# Minibinder against a NarL/FixJ family response regulator: design notes

The site poses a mixed chemical problem. The target offers a greasy surface of leucine, phenylalanine, tyrosine, valine and isoleucine side chains, but acids and lysines are scattered around it. A binder has to bury enough nonpolar surface to hold on, without leaving charges badly matched at the edges. The target is a DNA-binding NarL/FixJ family response regulator from Chitinophagaceae, and the binder is a 66-residue helical minibinder.

All structures and binding outcomes here are computed, not measured, so read every effect as a prediction.

Target sequence: MPTSEYFLIAEDHGLTNMGYTLFMDLHFRDSNYKIVNTMKDLQEILEQQGHRFTFAIWDLELTDDDMTNKIDFIEETVQKFPSMYILIVTTKNKLRHVNQLYGAGIRGFLVKDSKETEILNAIQTVLSGQIFESKLVKQYRAMNGSDTKSTSPAEPNPFLSLSRREQQVLRQILEGQRLKDISSDIGVKQSTIATYKHRLLEKVNARNIIELHEMARLHNFV

Starting binder sequence: MSKDEALRAKVRFGLYLAERALRESGSRRAYRAVIEGLEVDLRRAKSEENKEFLRAHIKRFEREAQ

Modelled complex:
Amino acid sequence: MPTSEYFLIAEDHGLTNMGYTLFMDLHFRDSNYKIVNTMKDLQEILEQQGHRFTFAIWDLELTDDDMTNKIDFIEETVQKFPSMYILIVTTKNKLRHVNQLYGAGIRGFLVKDSKETEILNAIQTVLSGQIFESKLVKQYRAMNGSDTKSTSPAEPNPFLSLSRREQQVLRQILEGQRLKDISSDIGVKQSTIATYKHRLLEKVNARNIIELHEMARLHNFV
Amino acid sequence: MSKDEALRAKVRFGLYLAERALRESGSRRAYRAVIEGLEVDLRRAKSEENKEFLRAHIKRFEREAQ
């Protein structure tokens, strides 16, 4: 597990906060995390530090807002902070919105009946760059005839198309690391890093490193 | 779903999150953290059913912390 993961946990006060603290200390000892307890605090921390987070665990019951508004906010958040993968952990009644939530760009959905091992599996799956679907979610989608054909809509945030490895290389480039040093750190050929750099520039439609830096700041990648 | 139903689901999930840490470490600090969290939820609970549910768990964990 890379020690650079930074978790954002959106969950109201109470036992579940303490549960997440104990869970994180047991299973993710080397990772940093923040817990926010209100929608206002969630919005503020995203505005101030959203680019720092690599993973969010997010309970939709944090607010009484309409689900349309919640889904819109999630979609905006995904577009605005492409380095932050979102796992929804919420009440069973939200399952009827699961297709819309995945369409908004979340990477997983769990019902608050899930056991510790399923929570761990979900987090590890999403951290590996995969989309997590629980057995319950798969059953719900099969019953409702959801066609999840892969479509690749035009990406308004070009950084969403980057793999986790590409994001890692990009961050080191933006920090001013030389390609030879990145090559040494990651353990691949310098020519491979140069290829990643060229593809990064193409994917984000940047002509040079100065423009890449500007694009990354504009899209809250850094 | 009512706010009482959501609270109960949240509390049950919090217990799931804490169970392994309590079983493996059993530290007094971990038990106190769980009890403190349950007390916050108890102050927010509206129904007597939820209050009794929360009080039962607080009492259980107070015993286990001894």

In the starting model, helix 1 of the binder supplies most of the contacts. Binder Phe13 packs against target Thr16, Tyr20, Val89, Lys112 and Ile119, and binder Leu17 against target Gly19, Tyr20, Phe23 and Ile119. Nearby, binder Arg20 lies on target Leu26 and Glu116, and binder Tyr16 on Asp113 and Lys115. Helix 2 adds Val34 and Leu38, which pack around target Leu15 along with Leu15 of the binder itself. At one edge, binder Lys10 and Arg44 both form salt bridges with target Asp12. Each variant below is compared with the parent sequence, meaning the best design so far.

Variant 1 is A9G/R44K. Honestly, the A9G/R44K mutant looks like a wash in the predictions, so the parent sequence stays. Position 9, on helix 1, only grazes target Lys112 with either residue. On helix 2, Arg44 pairs with target Asp12, hydrogen-bonds to the backbone of His13 and packs on that residue. Lys44 keeps the salt bridge and the hydrogen bond but loses the packing. Lys10 also loses its own links to Asp12 and His13, while binder Val11 gains contact with target Leu15. A likely reason for the small effect is that lysine keeps the positive charge that Asp12 favors.

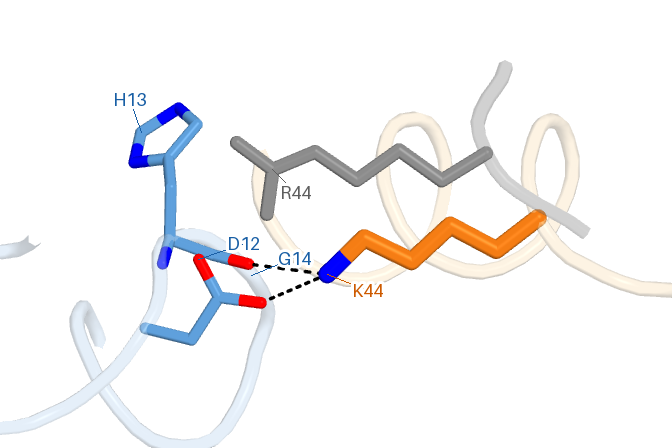
R44K beside target Asp12, His13 and Gly14, with the old side chain in gray, the new one in orange and the target's residues in blue. Only one of the repeated predictions is pictured each time, with dashes for its possible hydrogen bonds; some don't hold up in repeat predictions, and the text doesn't count them.

Variant 2 is K10R. Adding K10R to the binder should make binding no different, by prediction, and the parent sequence is kept. Lys10, on helix 1, starts with a salt bridge to target Asp12 and a side-chain hydrogen bond to the backbone of His13, while its own backbone hydrogen-bonds to Thr16. Arg10 keeps the backbone link to Thr16 and packs on Asp12, but the salt bridge and the His13 bond are gone. The swap still leaves a positive charge next to an acid, which may be why little changes.

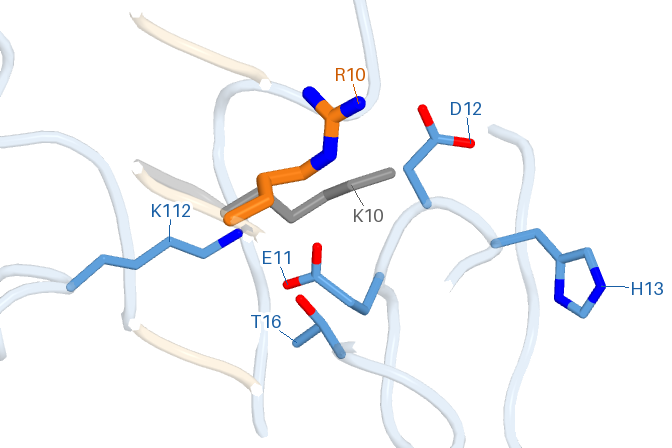
K10R near target Glu11, Asp12, His13, Thr16 and Lys112.

Variant 3 is D41K. It seems that the D41K variant binds the target about as strongly as the running best, in the model's estimate, and it is not carried forward. Asp41, on helix 2, packs on target Gly14 and hydrogen-bonds to the backbone of Leu15. Lys41 turns to target His13 instead, packing on it and forming a hydrogen bond. Elsewhere, Lys10 trades its salt bridge with Asp12 and its hydrogen bond for packing on His13, and the leucine contacts shuffle: binder Leu15 leaves target Leu15, while binder Leu22 meets target Leu22. The charge reversal probably costs little because either side chain finds a polar partner here.

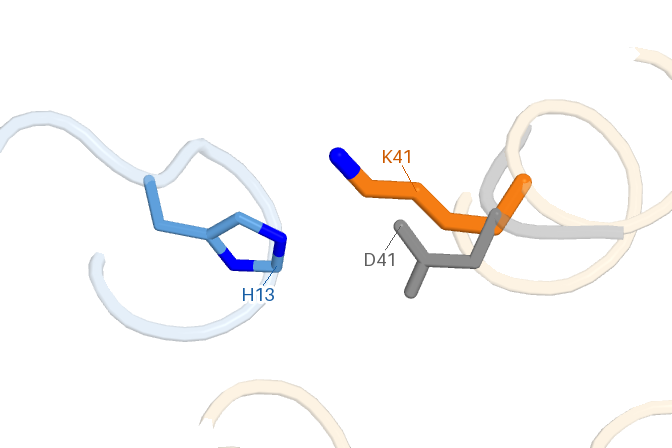
D41K at target His13, with the old binder laid onto the new pose.

Variant 4 is K10L/A21S. Honestly, the K10L/A21S mutant looks like a step backward in the predictions, and the parent sequence stays. Leu10 packs on target His13 and Lys112, but the salt bridge with Asp12 and both hydrogen bonds made by Lys10 are lost. Ser21, also on helix 1, packs on target Leu22, where Ala21 only brushed Leu22 and Leu26. Arg44 loses its hydrogen bond to the His13 backbone as well. Leucine cannot answer the charge of Asp12, which may contribute, but the two swaps came together and the loss cannot be assigned to either.

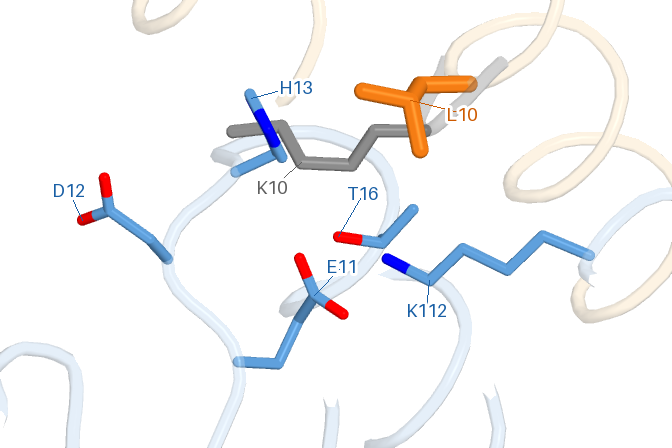
K10L near target Glu11, Asp12, His13, Thr16 and Lys112.

Variant 5 is A6N/A33V. Adding A6N/A33V to the binder should make binding no different, by prediction, so the parent sequence holds. Residue 6, on helix 1, stays at the fringe, with Asn6 just reaching target Glu61 and Thr91. On helix 2, Ala33 has only a slight contact with target Met18, whereas Val33 packs on both Met18 and Leu22. Binder Arg29 also gains a salt bridge with target Asp25. Against that, Met1 leaves Thr91, and Lys10 loses its links to Asp12 and His13 and sits close to the like-charged Lys112. These gains and losses may roughly cancel.

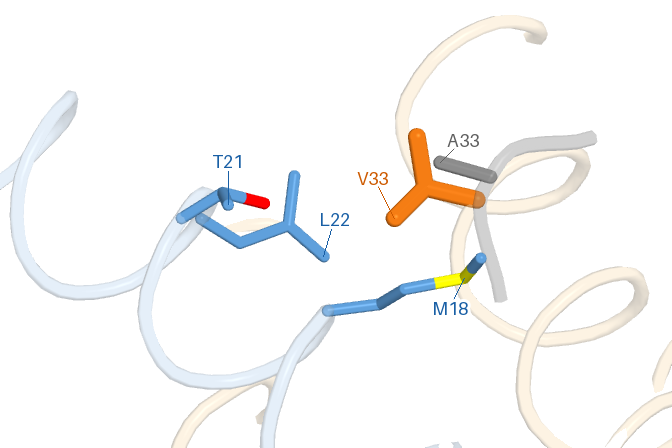
A33V facing target Met18, Thr21 and Leu22.

Variant 6 is L15M/E24P. It seems that the L15M/E24P variant binds the target about as strongly as the running best, as modelled, and it is not adopted. Leu15 of the binder packs on Leu15 of the target, and Met15 does the same. Glu24, further along helix 1, has only a faint contact with target Leu26, and Pro24 has no lasting one. Methionine is nonpolar and similar in size to leucine, which fits the flat result.

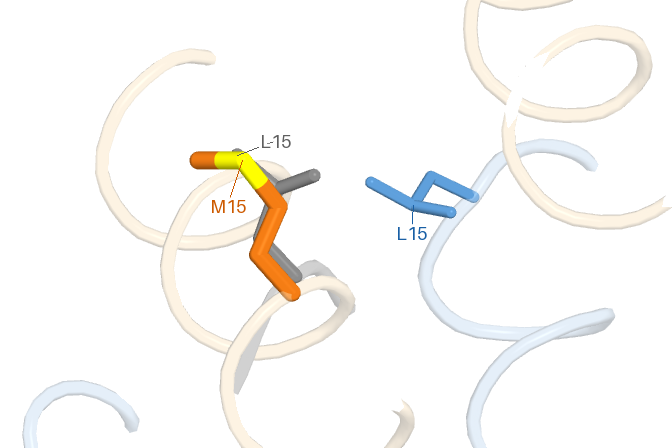
L15M against target Leu15.

Variant 7 is L38V. Honestly, the L38V mutant looks like a wash in the predictions, and the parent sequence carries on. Leu38, on helix 2, packs on target Leu15, and Val38 still does. Valine is smaller but just as nonpolar, and that seems to be enough for this contact.

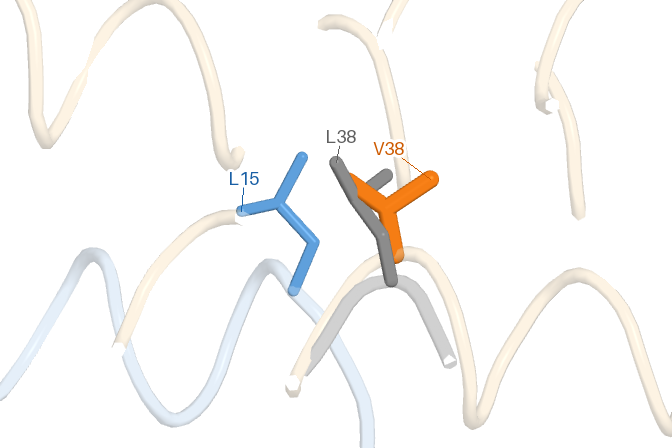
L38V against target Leu15.

Variant 8 is A33R. Adding A33R to the binder should make binding no different, by prediction, so the swap is dropped. Ala33 has only a light touch on target Met18. Arg33 packs on Met18 and Leu22, hydrogen-bonds to Thr21 and forms a salt bridge with Asp25. On contacts alone this looks like a clear gain, and the contacts do not explain why the prediction stays level. One possibility is that freeing a charged side chain from water costs about what the new bonds return.

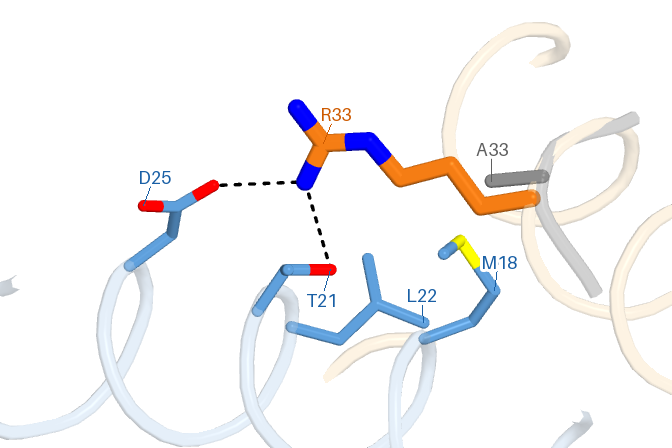
A33R reaching target Met18, Thr21, Leu22 and Asp25.

Variant 9 is G14A. It seems that the G14A variant binds the target more strongly than the running best, by prediction, and it becomes the new parent sequence. Gly14, on helix 1, only skims target Leu15, Thr16 and Gly19, while Ala14 packs on Leu15 and Thr16. Binder Val11 now packs on target Leu15 and binder Leu22 on target Leu22. Met1 leaves Thr91, and Lys10 gives up its salt bridge with Asp12 and its hydrogen bond to the His13 backbone for packing on His13. The added methyl group probably helps by filling a little nonpolar space, and alanine also favors a helix more than glycine does.

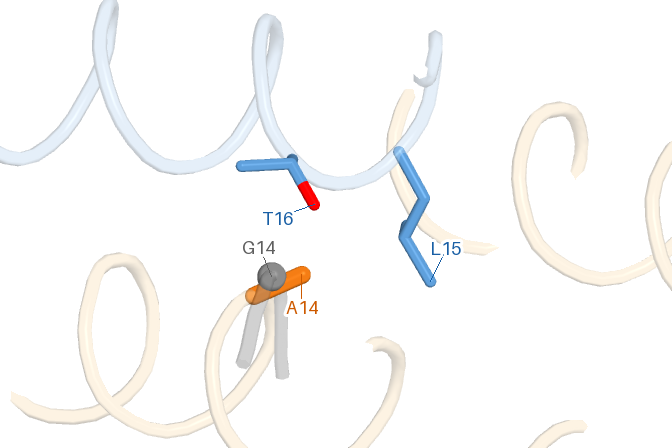
G14A beside target Leu15 and Thr16.

Variant 10 is L15M, now tried with Ala14 in place. Honestly, the L15M mutant looks like a wash in the predictions, and the parent sequence is unchanged. In this parent, Leu15 of the binder has only a slight contact with Leu15 of the target, and Met15 packs on it more fully. As before, one nonpolar side chain replaces another of similar size, so a small effect is unsurprising.

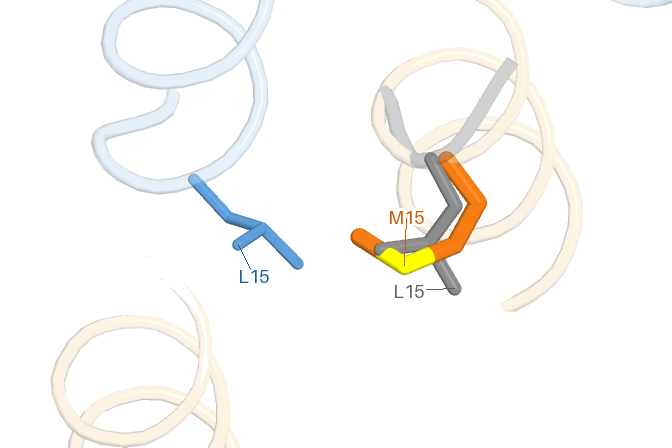
L15M against target Leu15, in the parent that carries Ala14.

Variant 11 is A14N. Adding A14N to the binder should make binding much weaker, by prediction, so Ala14 stays. Ala14 packs on target Leu15 and Thr16. With Asn14, the modelling no longer settles on a reliable placement for the binder, so no replacement contacts can be described. Asparagine is larger and polar, and is probably a poor match for a spot where a small nonpolar group packs.

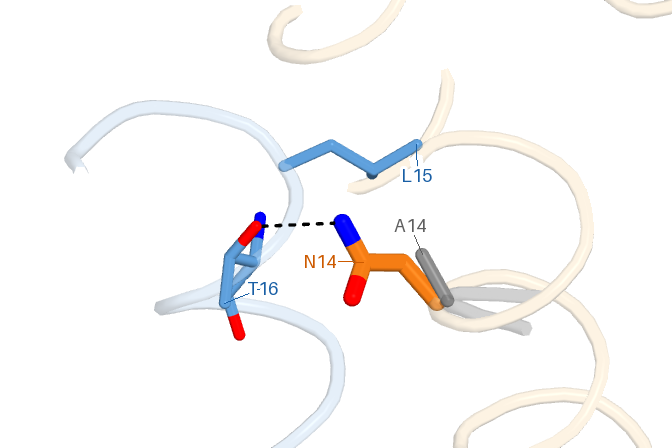
A14N at target Leu15 and Thr16.

Variant 12 is F13Q. It seems that the F13Q variant binds the target far less strongly than the running best, as predicted, and it is rejected. Phe13, on helix 1, packs on target Thr16, Tyr20, Val89, Lys112 and Ile119. Gln13 packs on Lys112 and Asp113 and hydrogen-bonds to the backbone of Asp113 and Ser114, but it loses Thr16, Tyr20, Val89 and Ile119. The new polar bonds apparently do not repay the lost nonpolar, aromatic packing.

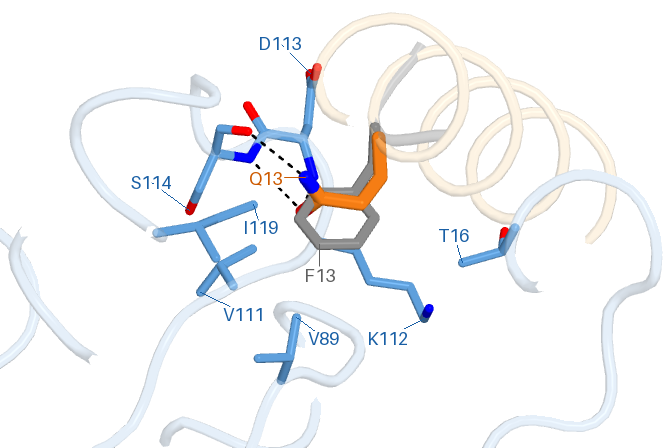
F13Q among target Thr16, Val89, Val111, Lys112, Asp113, Ser114 and Ile119.

Variant 13 is L17Y/R20N. Honestly, the L17Y/R20N mutant looks like a big step backward in the predictions, and the parent sequence stays. Leu17 packs on target Gly19, Tyr20, Phe23 and Ile119, and Arg20, one helical turn on, packs on Leu26 and Glu116. The model gives no dependable pose for the double mutant, so its contacts are unknown. Tyr17 is bulkier and Asn20 has lost a positive charge near Glu116, but this pair alone does not show which matters.

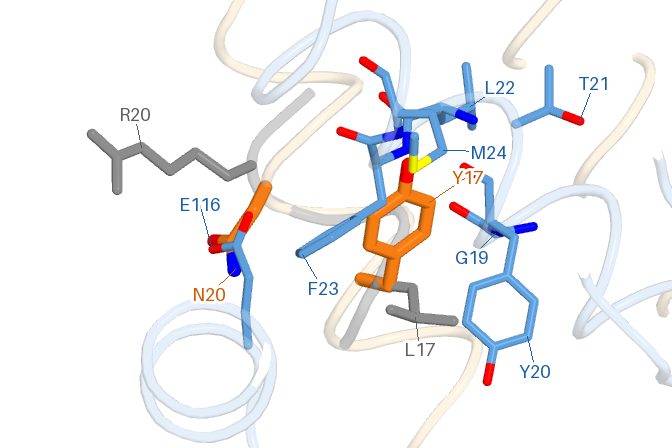
L17Y and R20N laid onto the earlier design's pose, near target Gly19, Tyr20, Thr21, Leu22, Phe23, Met24 and Glu116.

Variant 14 is L17Y alone. Adding L17Y to the binder should make binding much weaker, by prediction, and Leu17 is retained. Again the binder has no trustworthy placement, so the contacts of Leu17 with Gly19, Tyr20, Phe23 and Ile119 have no modelled successor. This swap is enough by itself for a large predicted loss, though the effect of R20N remains unknown. Tyrosine is probably too large, or its hydroxyl too polar, for the space leucine fills.

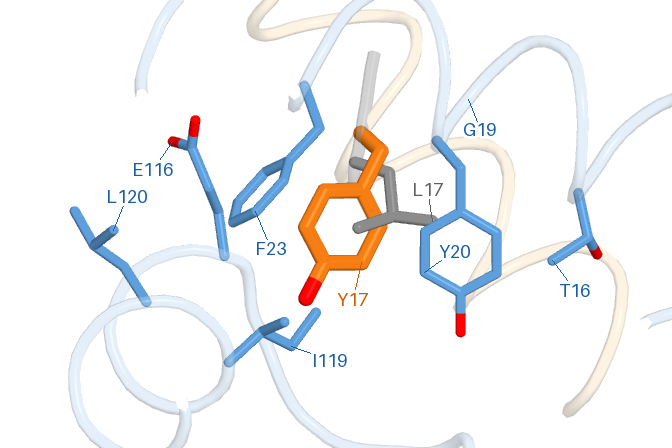
L17Y laid onto the earlier design's pose, near target Thr16, Gly19, Tyr20, Phe23, Glu116, Ile119 and Leu120.

Variant 15 is L17A. It seems that the L17A variant binds the target far less strongly than the running best, by prediction, so the parent sequence stands. The same four leucine contacts are at stake, and once more no firm pose emerges. Alanine is nonpolar but small, so it likely leaves much of leucine's space empty. Together with L17Y, this suggests that size matters in both directions here.

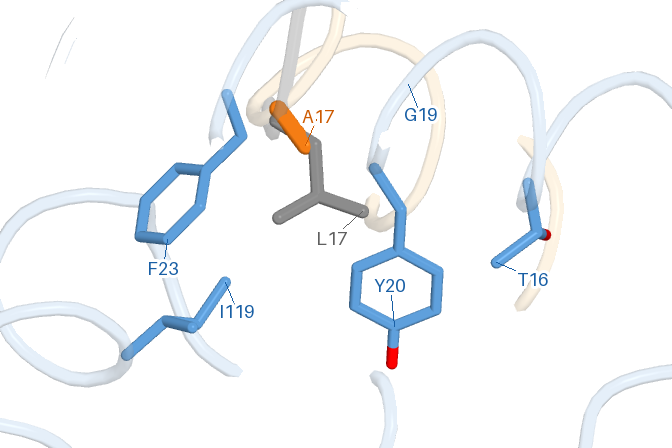
L17A laid onto the earlier design's pose, near target Thr16, Gly19, Tyr20, Phe23 and Ile119.

Variant 16 is A21Y/F61L. Honestly, the A21Y/F61L mutant looks like an improvement in the predictions, and it becomes the new parent sequence. Ala21, on helix 1, packs on target Leu22 and Leu26. Tyr21 keeps both and adds packing on Asp25 and a hydrogen bond to it. Binder Ala30 gains contact with target Leu22, while binder Leu22 loses it. Residue 61, on helix 3, has no lasting target contact before or after. Tyrosine's mix of ring and hydroxyl suits leucines beside an acid, but F61L has not been separated from it and could act through the binder's own fold.

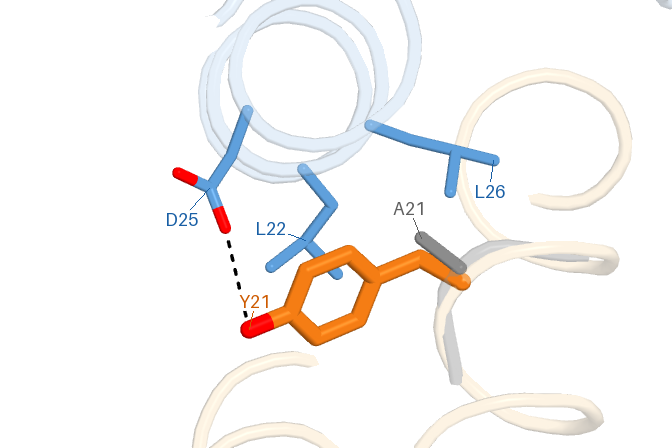
A21Y beside target Leu22, Asp25 and Leu26.

Variant 17 is K10R/F53M. Adding K10R/F53M to the binder should make binding no different, by prediction, and the parent sequence is kept. Lys10 now packs only on target His13. Arg10 keeps that packing, adds salt bridges with Glu11, Asp12 and Asp59, and its backbone hydrogen-bonds to Thr16. Residue 53, on helix 3, has no steady target contact either way. Met1 and Arg20 gain contacts too, so the level result is not explained by the contact list, though Arg10 also sits near the like-charged Lys112.

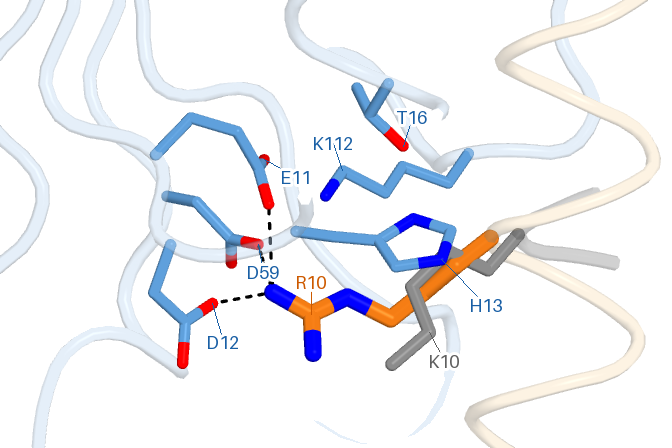
K10R near target Glu11, Asp12, His13, Thr16, Asp59 and Lys112.

The overall best is therefore the A21Y/F61L variant, which also carries G14A. It is predicted to bind far better than the starting design, with a confidently modelled interface.

Final binder sequence: MSKDEALRAKVRFALYLAERYLRESGSRRAYRAVIEGLEVDLRRAKSEENKEFLRAHIKRLEREAQ

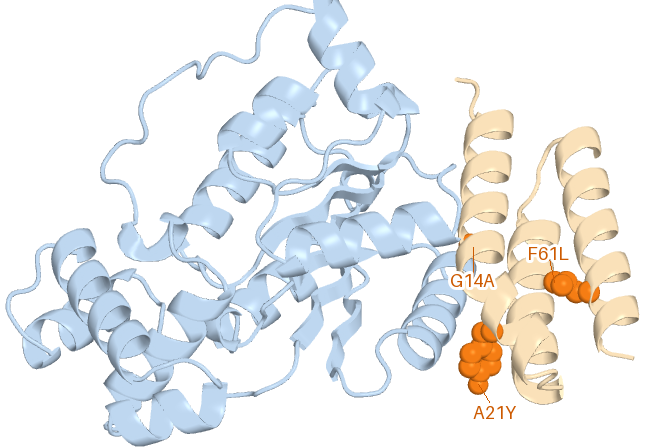
The whole final complex, with the target in pale blue, the binder in pale orange and the side chains that differ from the start as orange spheres.

What this target wants, as far as the predictions go, is a well-fitted nonpolar face on helix 1. Position 13 favors a large aromatic side chain against Tyr20, Val89 and Ile119 of the target, and glutamine is a poor substitute. Position 17 favors leucine, with both alanine and tyrosine predicted to be much worse. Position 14 favors a small nonpolar residue: alanine beats glycine, and asparagine is best avoided. Position 21 appears to welcome tyrosine over target Leu22, Asp25 and Leu26, with the caveat that F61L came along with it.

Other positions are more forgiving. Leucine and methionine look equivalent at position 15, as do leucine and valine at 38, where a nonpolar contact with target Leu15 is what persists. Position 33 tolerates alanine or arginine, and valine too when paired with A6N. Position 41 accepts either charge. At position 10, lysine and arginine perform alike, while leucine appears only in a losing pair, so keeping a positive charge there is the cautious choice. Arginine or lysine seems to serve at 44, though that swap was tried only alongside A9G. Arg20 is worth keeping for now, since its replacement was never tested alone.

The broader lesson is that extra salt bridges at the edge, as with Arg33 or Arg10, do not reliably improve the prediction. Filling the nonpolar surface with side chains of the right size looks like the better first step.